The site on the transcription antitermination protein NusB from Chlamydiota posed a problem of mixed chemistry. Its helices presented aromatic and aliphatic side chains alongside acids, lysines and exposed backbone groups, so a binder had to cover a greasy surface while accommodating polar neighbours.

Target sequence: MAIPQQKMRELVFQMLYSHDVGHVNETDMVAFLMAELSVTRQAVKQAQERVRQLLTHQTEIDALITQNTSSYEFDRIHSVERNVLRLGVFELLYDDAIPPKVAIAEALRLAKKFGSPESVSFVNAIIDGIYQKSAPKQQPD

Starting minibinder, 63 residues: MRELLRQLAPDSAREEGVAVFAQFVEFLVRNSGSSVSPRQKREGRAQARRAVENALERRRRAR

In silico complex, binder last:
Amino acid sequence: MAIPQQKMRELVFQMLYSHDVGHVNETDMVAFLMAELSVTRQAVKQAQERVRQLLTHQTEIDALITQNTSSYEFDRIHSVERNVLRLGVFELLYDDAIPPKVAIAEALRLAKKFGSPESVSFVNAIIDGIYQKSAPKQQPD
Amino acid sequence: MRELLRQLAPDSAREEGVAVFAQFVEFLVRNSGSSVSPRQKREGRAQARRAVENALERRRRAR
Repeated sequence: MAIPQQKMRELVFQMLYSHDVGHVNETDMVAFLMAELSVTRQAVKQAQERVRQLLTHQTEIDALITQNTSSYEFDRIHSVERNVLRLGVFELLYDDAIPPKVAIAEALRLAKKFGSPESVSFVNAIIDGIYQKSAPKQQPD
Repeated sequence: MRELLRQLAPDSAREEGVAVFAQFVEFLVRNSGSSVSPRQKREGRAQARRAVENALERRRRAR
């Protein structure tokens, strides 16, 4: 029934990726993810609900990402990094059950797993910048 | 890509999400019709390949 939080995040990330690059038949997508990740339909429904909640904040999340990308256009961010950031910022700012440092660490884990070393550095810079602006000021290194 | 996935398979429990992501990208490309642009297809396949290559590198370092 319950799946580990890390696996749930990976499921949510894959759904965000699909939404970002174009949807196929939703029934076929659900069947694929259930079979390949060995998760129940209930777990997939939980992930779908979380995606829907995130998307209600998409405009604000995308604006924060853009504001924290030096000279990069949002559309030039690769789909892996963009959707890792969307999930990370959502957890950081819109889910009080997730400690900020957990949200950041999990965003970096996803960037490392599905991206590249450059992805990790990029995601870290952006999500840390967003976190610093949402928390009491700290001295930079 | 299929060859890279075969190399990853012996340790797939640890890297399950990467293998699934690579297969998911192919699923999206084949089943989206015109909803996925040629650029998005190229980007997705490149990112999937890199993710699998990185997973194989992590496995080599872990022995």

Nothing was measured at the bench; every structure and outcome here was computed. In the starting model, the binder's second helix lay across the hydrophobic surface, while its third helix ran past target His78 to Val80 and Lys112 to Ser116. Each round was built on, and compared with, the best design so far, called the baseline.

In round 1, given L28M/E43Y/N54T, the variant was expected to fall short of the baseline in binding. Binder Leu28 had rested against target Tyr17, Ser18 and Val24, while binder Glu43 and Asn54 had hydrogen-bonded to the target backbone at Ser79 and Gly115, respectively. The variant could not be placed reliably, and no single substitution could be blamed. All three were dropped.

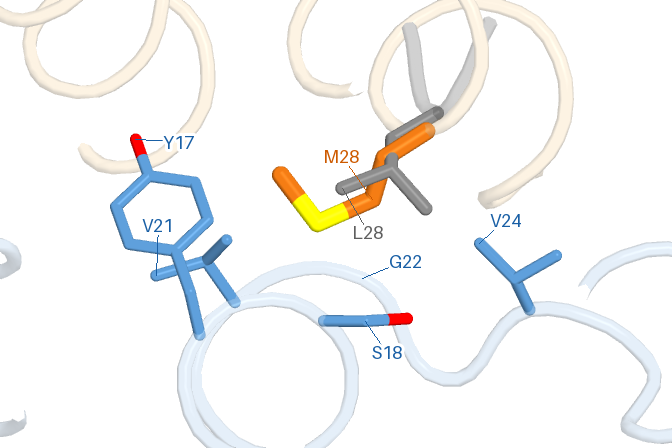
L28M near target Tyr17, Ser18 and Val24, with the old side chain in gray, the new one in orange and target residues in blue. The close-ups each come from a single predicted structure, whose polar contacts are dashed; the text follows the consensus of the predictions, so the two can differ.

The F21A variant of round 2 lost a great deal of predicted affinity. Binder Phe21 had sat among target Phe13, Gln14, Tyr17, Val80 and Phe114; with alanine, the binding geometry became uncertain. A methyl group presumably could not fill this largely aromatic pocket, and the phenylalanine stayed.

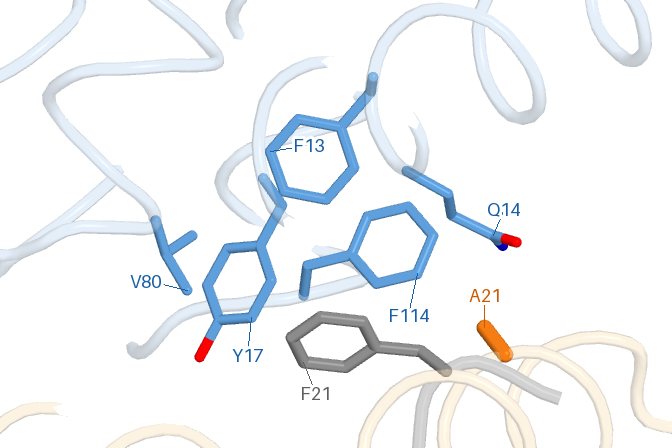
F21A among target Phe13, Gln14, Tyr17, Val80 and Phe114.

Round 3, substitution V18Y: predicted to underperform the baseline. Binder Val18, on the second helix, had leaned on target Lys113. The larger ring may have been hard to accommodate, but there was no dependable model of the complex to confirm this. Valine was retained.

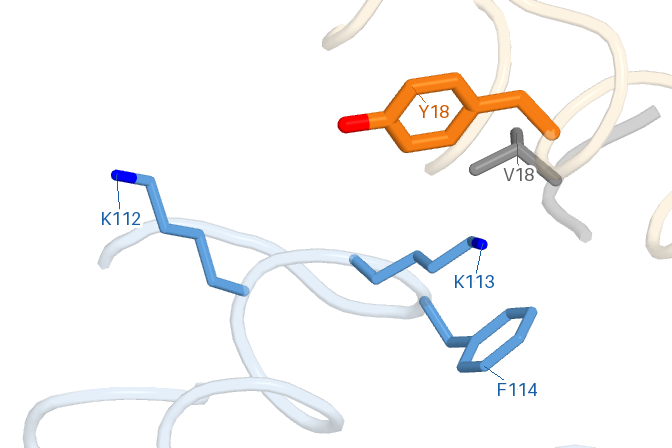
V18Y beside target Lys112, Lys113 and Phe114.

With Q23R in round 4, the binder was predicted to bind more readily. Binder Gln23, on the second helix, had only grazed target Phe32 and Glu36, whereas arginine formed a salt bridge with Glu36. Its reach and positive charge probably suited this acidic edge of the site. Q23R entered the baseline.

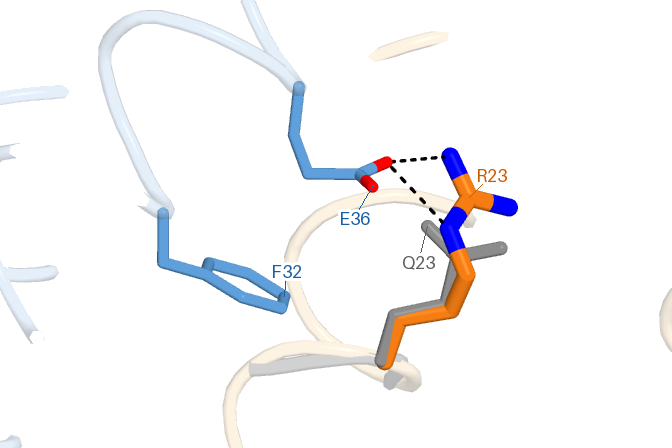
Q23R with target Phe32 and Glu36.

Given G44M, the round 5 variant was expected to surpass the baseline. Binder Gly44, on the third helix, had scarcely reached target Tyr17; methionine packed against both Tyr17 and Val21. It likely filled vacant hydrophobic space, and replacing glycine may also have steadied the helix. G44M was carried forward.

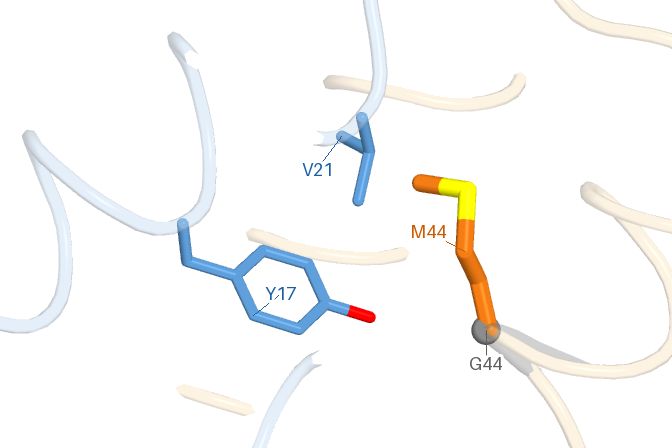
G44M with target Tyr17 and Val21.

In round 6, the F27M variant roughly kept its predicted affinity. On the second helix, binder Phe27 had spanned target Val24, Asp28, Met29 and Phe32, of which methionine reached only Phe32. Elsewhere, binder Arg14 gained a backbone hydrogen bond with target Lys113, and binder Gln47 met target His78, perhaps compensating. The baseline was unchanged.

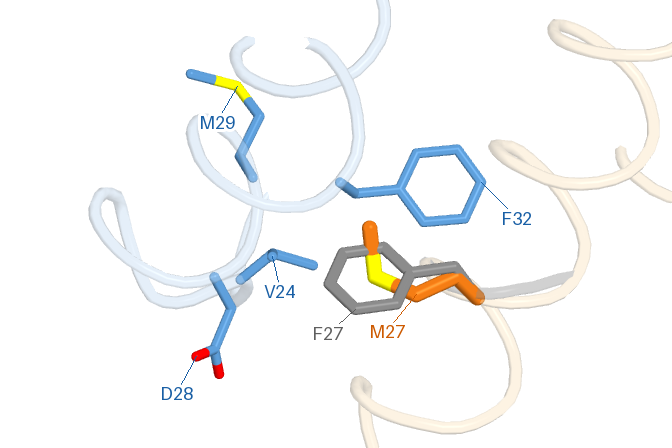
F27M near target Val24, Asp28, Met29 and Phe32.

Round 7, substitution Q40H: computed to be about level with the baseline. Binder Gln40, on the third helix, had brushed target Asp20 and Val21, and histidine instead hydrogen-bonded to target Ser79. Such a bond may have done little more than replace one to water. It was not adopted.

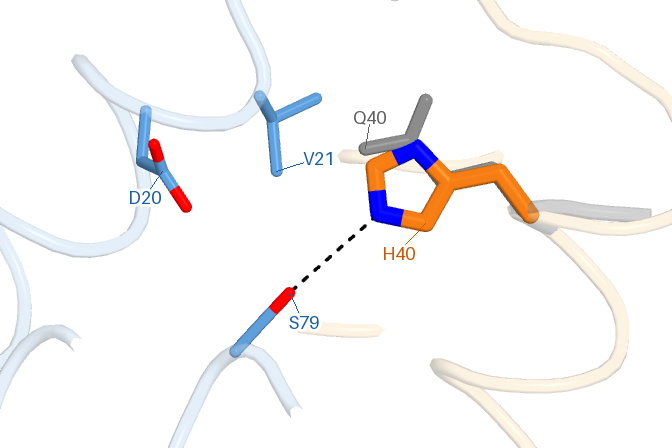
Q40H with target Asp20, Val21 and Ser79.

Carrying R14D in round 8, the binder engaged the target more readily in the prediction. Binder Arg14, early in the second helix, had no consistent partner, but aspartate lay against target Lys113 and formed a salt bridge with it. Reversing the charge plausibly turned a repulsion into an attraction. R14D joined the baseline.

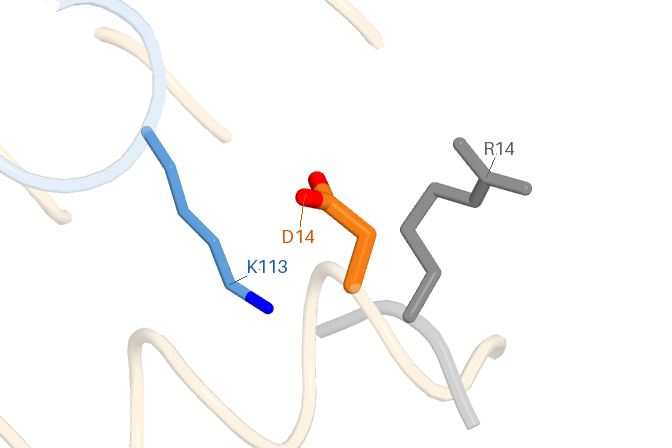
R14D beside target Lys113.

In round 9, given R23M/F27N/Q47Y, the variant was expected to fall far short of the baseline. Binder Met23 gave up the salt bridge to target Glu36, and binder Asn27 put a polar amide on a mostly hydrophobic patch, touching only target Phe32. On the third helix, binder Gln47 had hydrogen-bonded to target Glu81 and the Val80 backbone; tyrosine instead packed against target His78 and Val80 and bonded to Ser119. The bridge from binder Asp14 to target Lys113 also vanished. Lost charge pairing may have contributed, but the effects could not be separated, and the set was discarded.

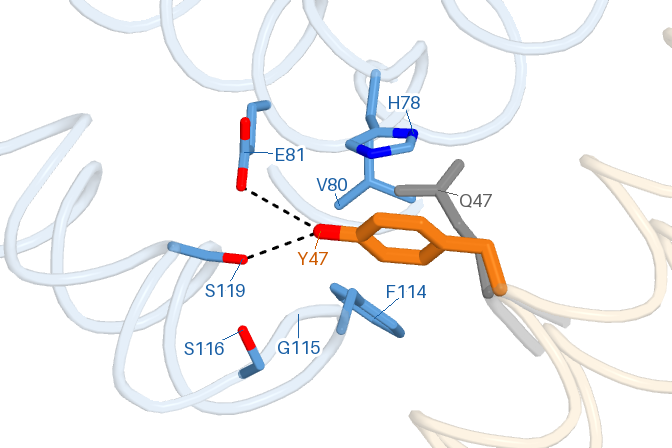
Q47Y among target His78, Val80, Glu81 and Ser119.

The N31R variant of round 10 held about the same modelled affinity. Like binder Asn31, late in the second helix, arginine touched target Val24, and it added a salt bridge to target Asp28. The cost of ordering and desolvating the side chain may have cancelled that attraction. Asparagine remained.

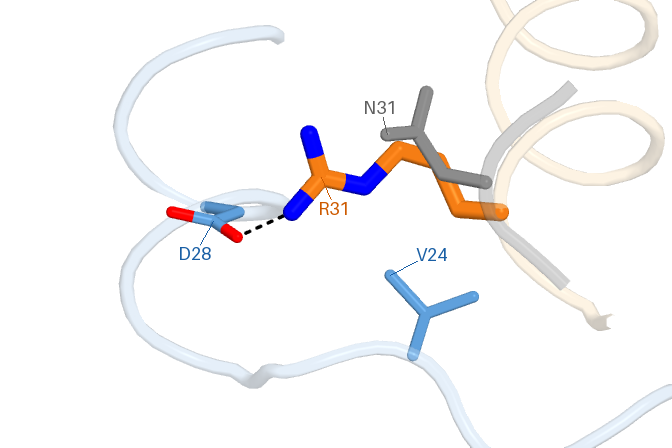
N31R with target Val24 and Asp28.

Round 11, substitution Q47D: predicted to outperform the baseline. Aspartate kept the packing of binder Gln47 against target Val80, but exchanged its hydrogen bonds for one to target Tyr17, against which it also packed. Binder Leu28, Val36 and Gln40 gained contact with target Gly22, His23 and Val21, respectively. A carboxylate is a good acceptor for a tyrosine hydroxyl, and the shorter side chain may have let the binder settle closer. Q47D was kept.

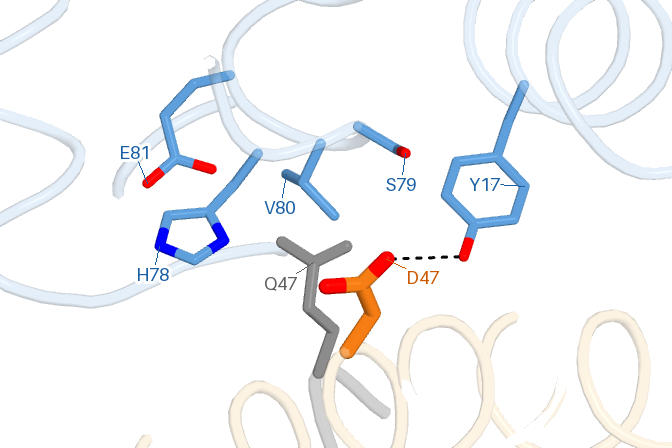
Q47D near target Tyr17, Val80 and Glu81.

With M44F in round 12, the binder was predicted to bind much as before. Binder Met44 by then touched only target Val21, whereas phenylalanine also reached Tyr17 and Ser79. Nearby contacts were reshuffled: binder Ser35 replaced Val36 against target His23, binder Leu28 moved from target Gly22 to Val21, and binder Gln40 lost target Val21. Either hydrophobic side chain seemed adequate, and methionine stayed.

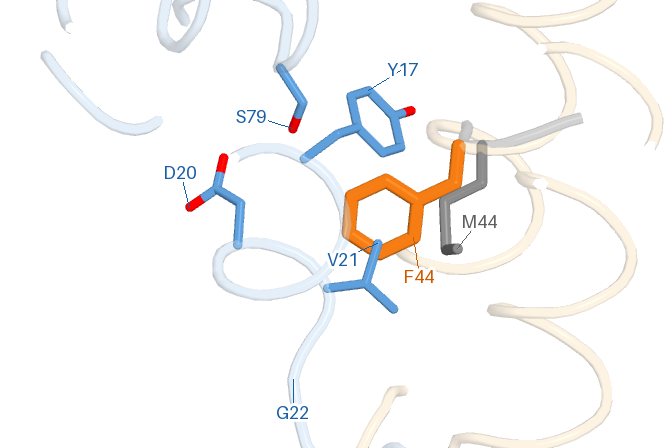
M44F with target Tyr17, Val21 and Ser79.

Given D11R/A13P/R63Q, the round 13 variant was expected to bind better than the baseline. Binder loop positions 11 and 63 made no lasting target contact before or after, and position 13 only skimmed target Lys113 in both forms. The contacts therefore did not explain the gain. Proline can suit the start of a helix, but no substitution was tested alone. All three were carried forward.

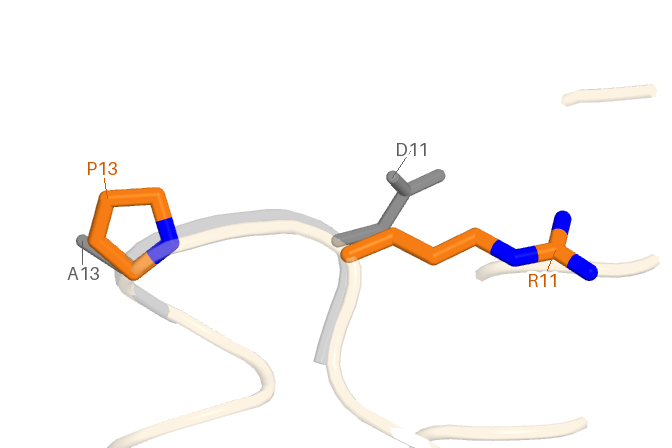
A13P and D11R on the binder, with no target residue near enough to be drawn.

In round 14, the R58I variant showed little change in predicted affinity. Isoleucine preserved the packing of binder Arg58, on the third helix, against target Lys112 but could not hydrogen-bond to its backbone. Binder Asn54 took up such a bond and binder Arg50 met target Gly115, which may have offset the loss. Arginine was retained.

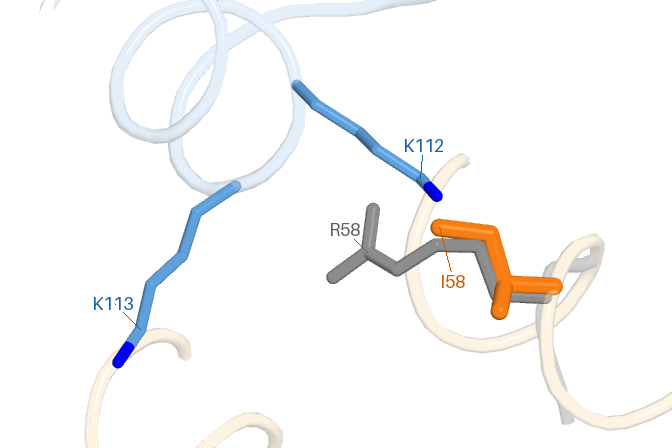
R58I beside target Lys112 and Lys113.

Round 15, substitution L28V: predicted to roughly match the baseline. Binder Leu28 had touched target Tyr17, Ser18, Gly22 and Val24; the shorter valine reached only Val24. Binder Phe27 and Asn31 lost target Val24, but binder Ser32 gained packing and a backbone hydrogen bond at target His23, and binder Val36 shifted from there to target Gly22. This end of the interface seemed able to readjust. Leucine stayed.

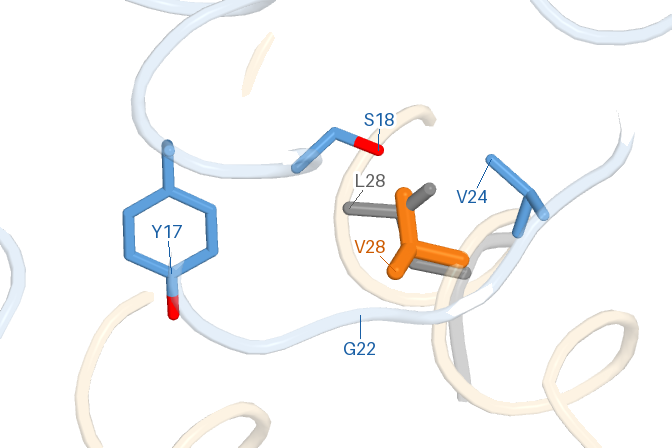
L28V near target Tyr17, Ser18, Gly22 and Val24.

Bearing V20K in round 16, the binder was modelled to bind about as readily as before. Lysine, like binder Val20 on the second helix, lay against target Glu36 and Leu37, and binder Arg23 added packing on that glutamate. The lysine's methylenes apparently stood in for valine, while its charge formed no salt bridge. The baseline stood.

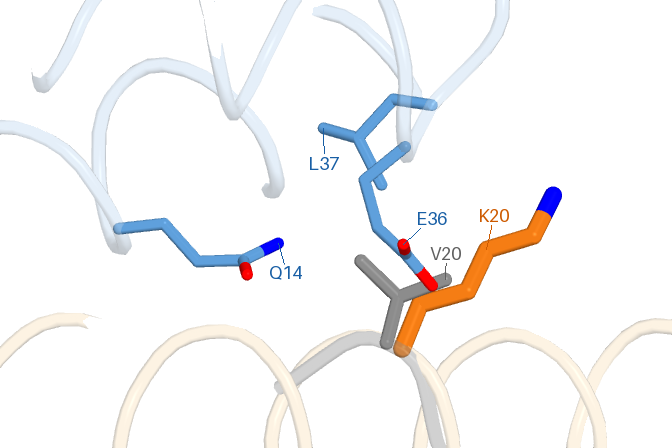
V20K with target Gln14, Glu36 and Leu37.

In round 17, given V36Y, the variant was expected to roughly equal the baseline. Binder Val36, in the loop between the second and third helices, had touched target His23; tyrosine covered target Val21 through His23 and hydrogen-bonded to the Gly22 backbone. Binder Ser32 and Gln40 also gained bonds to the target backbone, but binder Phe27, Asn31 and Gln40 lost packing. The exchange appeared to be even, and V36Y was set aside.

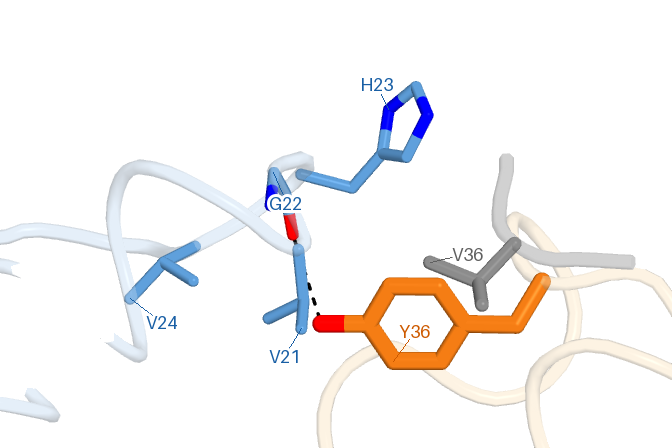
V36Y alongside target Val21, Gly22, His23 and Val24.

The N31I variant of round 18 essentially kept its predicted affinity. Isoleucine touched target Val24 as binder Asn31 had, while binder Phe27 lost target Val24 and Met29, and binder Val36 lost target His23. With amide, charged and aliphatic side chains faring alike, position 31 appeared permissive. The substitution was not kept.

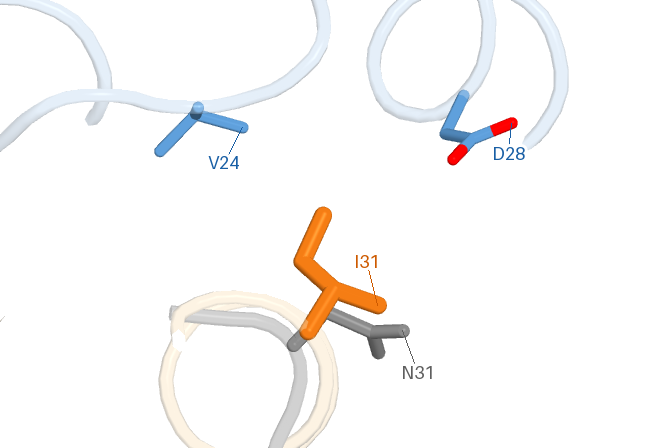
N31I with target Val24 and Asp28.

The best design overall was that of round 13, which carried D11R/A13P/R14D/Q23R/G44M/Q47D/R63Q. It was predicted to bind far better than the start, with a confidently modelled interface.

Final sequence: MRELLRQLAPRSPDEEGVAVFARFVEFLVRNSGSSVSPRQKREMRADARRAVENALERRRRAQ

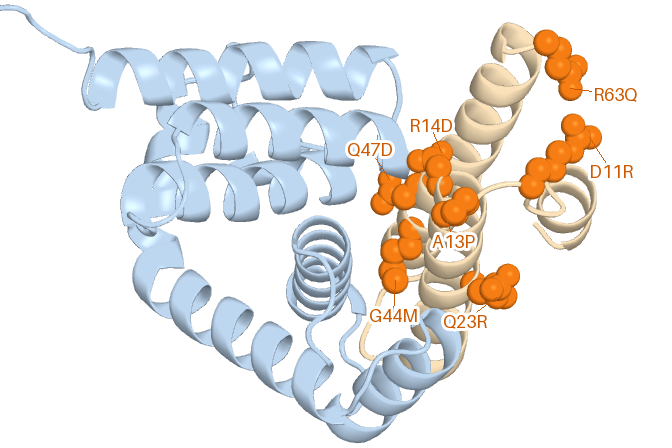
The whole final complex, with the target in pale blue, the binder in pale orange and side chains that differ from the start as orange spheres.

Taken together, the predictions favored a hydrophobic face on the binder's second helix, built around an aromatic Phe21 in the pocket lined by target Phe13, Tyr17 and Phe114. Binder Phe24, Val25 and Ala51 extended the packing, although they were never varied. On the third helix, the models preferred a sizeable hydrophobic residue at 44, either methionine or phenylalanine, and aspartate at 47 facing target Tyr17.

Around that core they favored complementary charges: binder Arg23 opposite target Glu36, and binder Asp14 near target Lys113, although the latter pair showed only packing in the final model. The D11R/A13P/R63Q set was favored as a group, for reasons the interface did not reveal. Binder positions 20, 27, 28, 31, 36, 40 and 58 tolerated the single substitutions tried, and extra hydrogen bonds or salt bridges there brought no clear predicted gain. The predictions argued against truncating binder Phe21, putting tyrosine in place of the compact Val18, and the combinations L28M/E43Y/N54T and R23M/F27N/Q47Y, each of which changed a packing residue and polar contacts at once.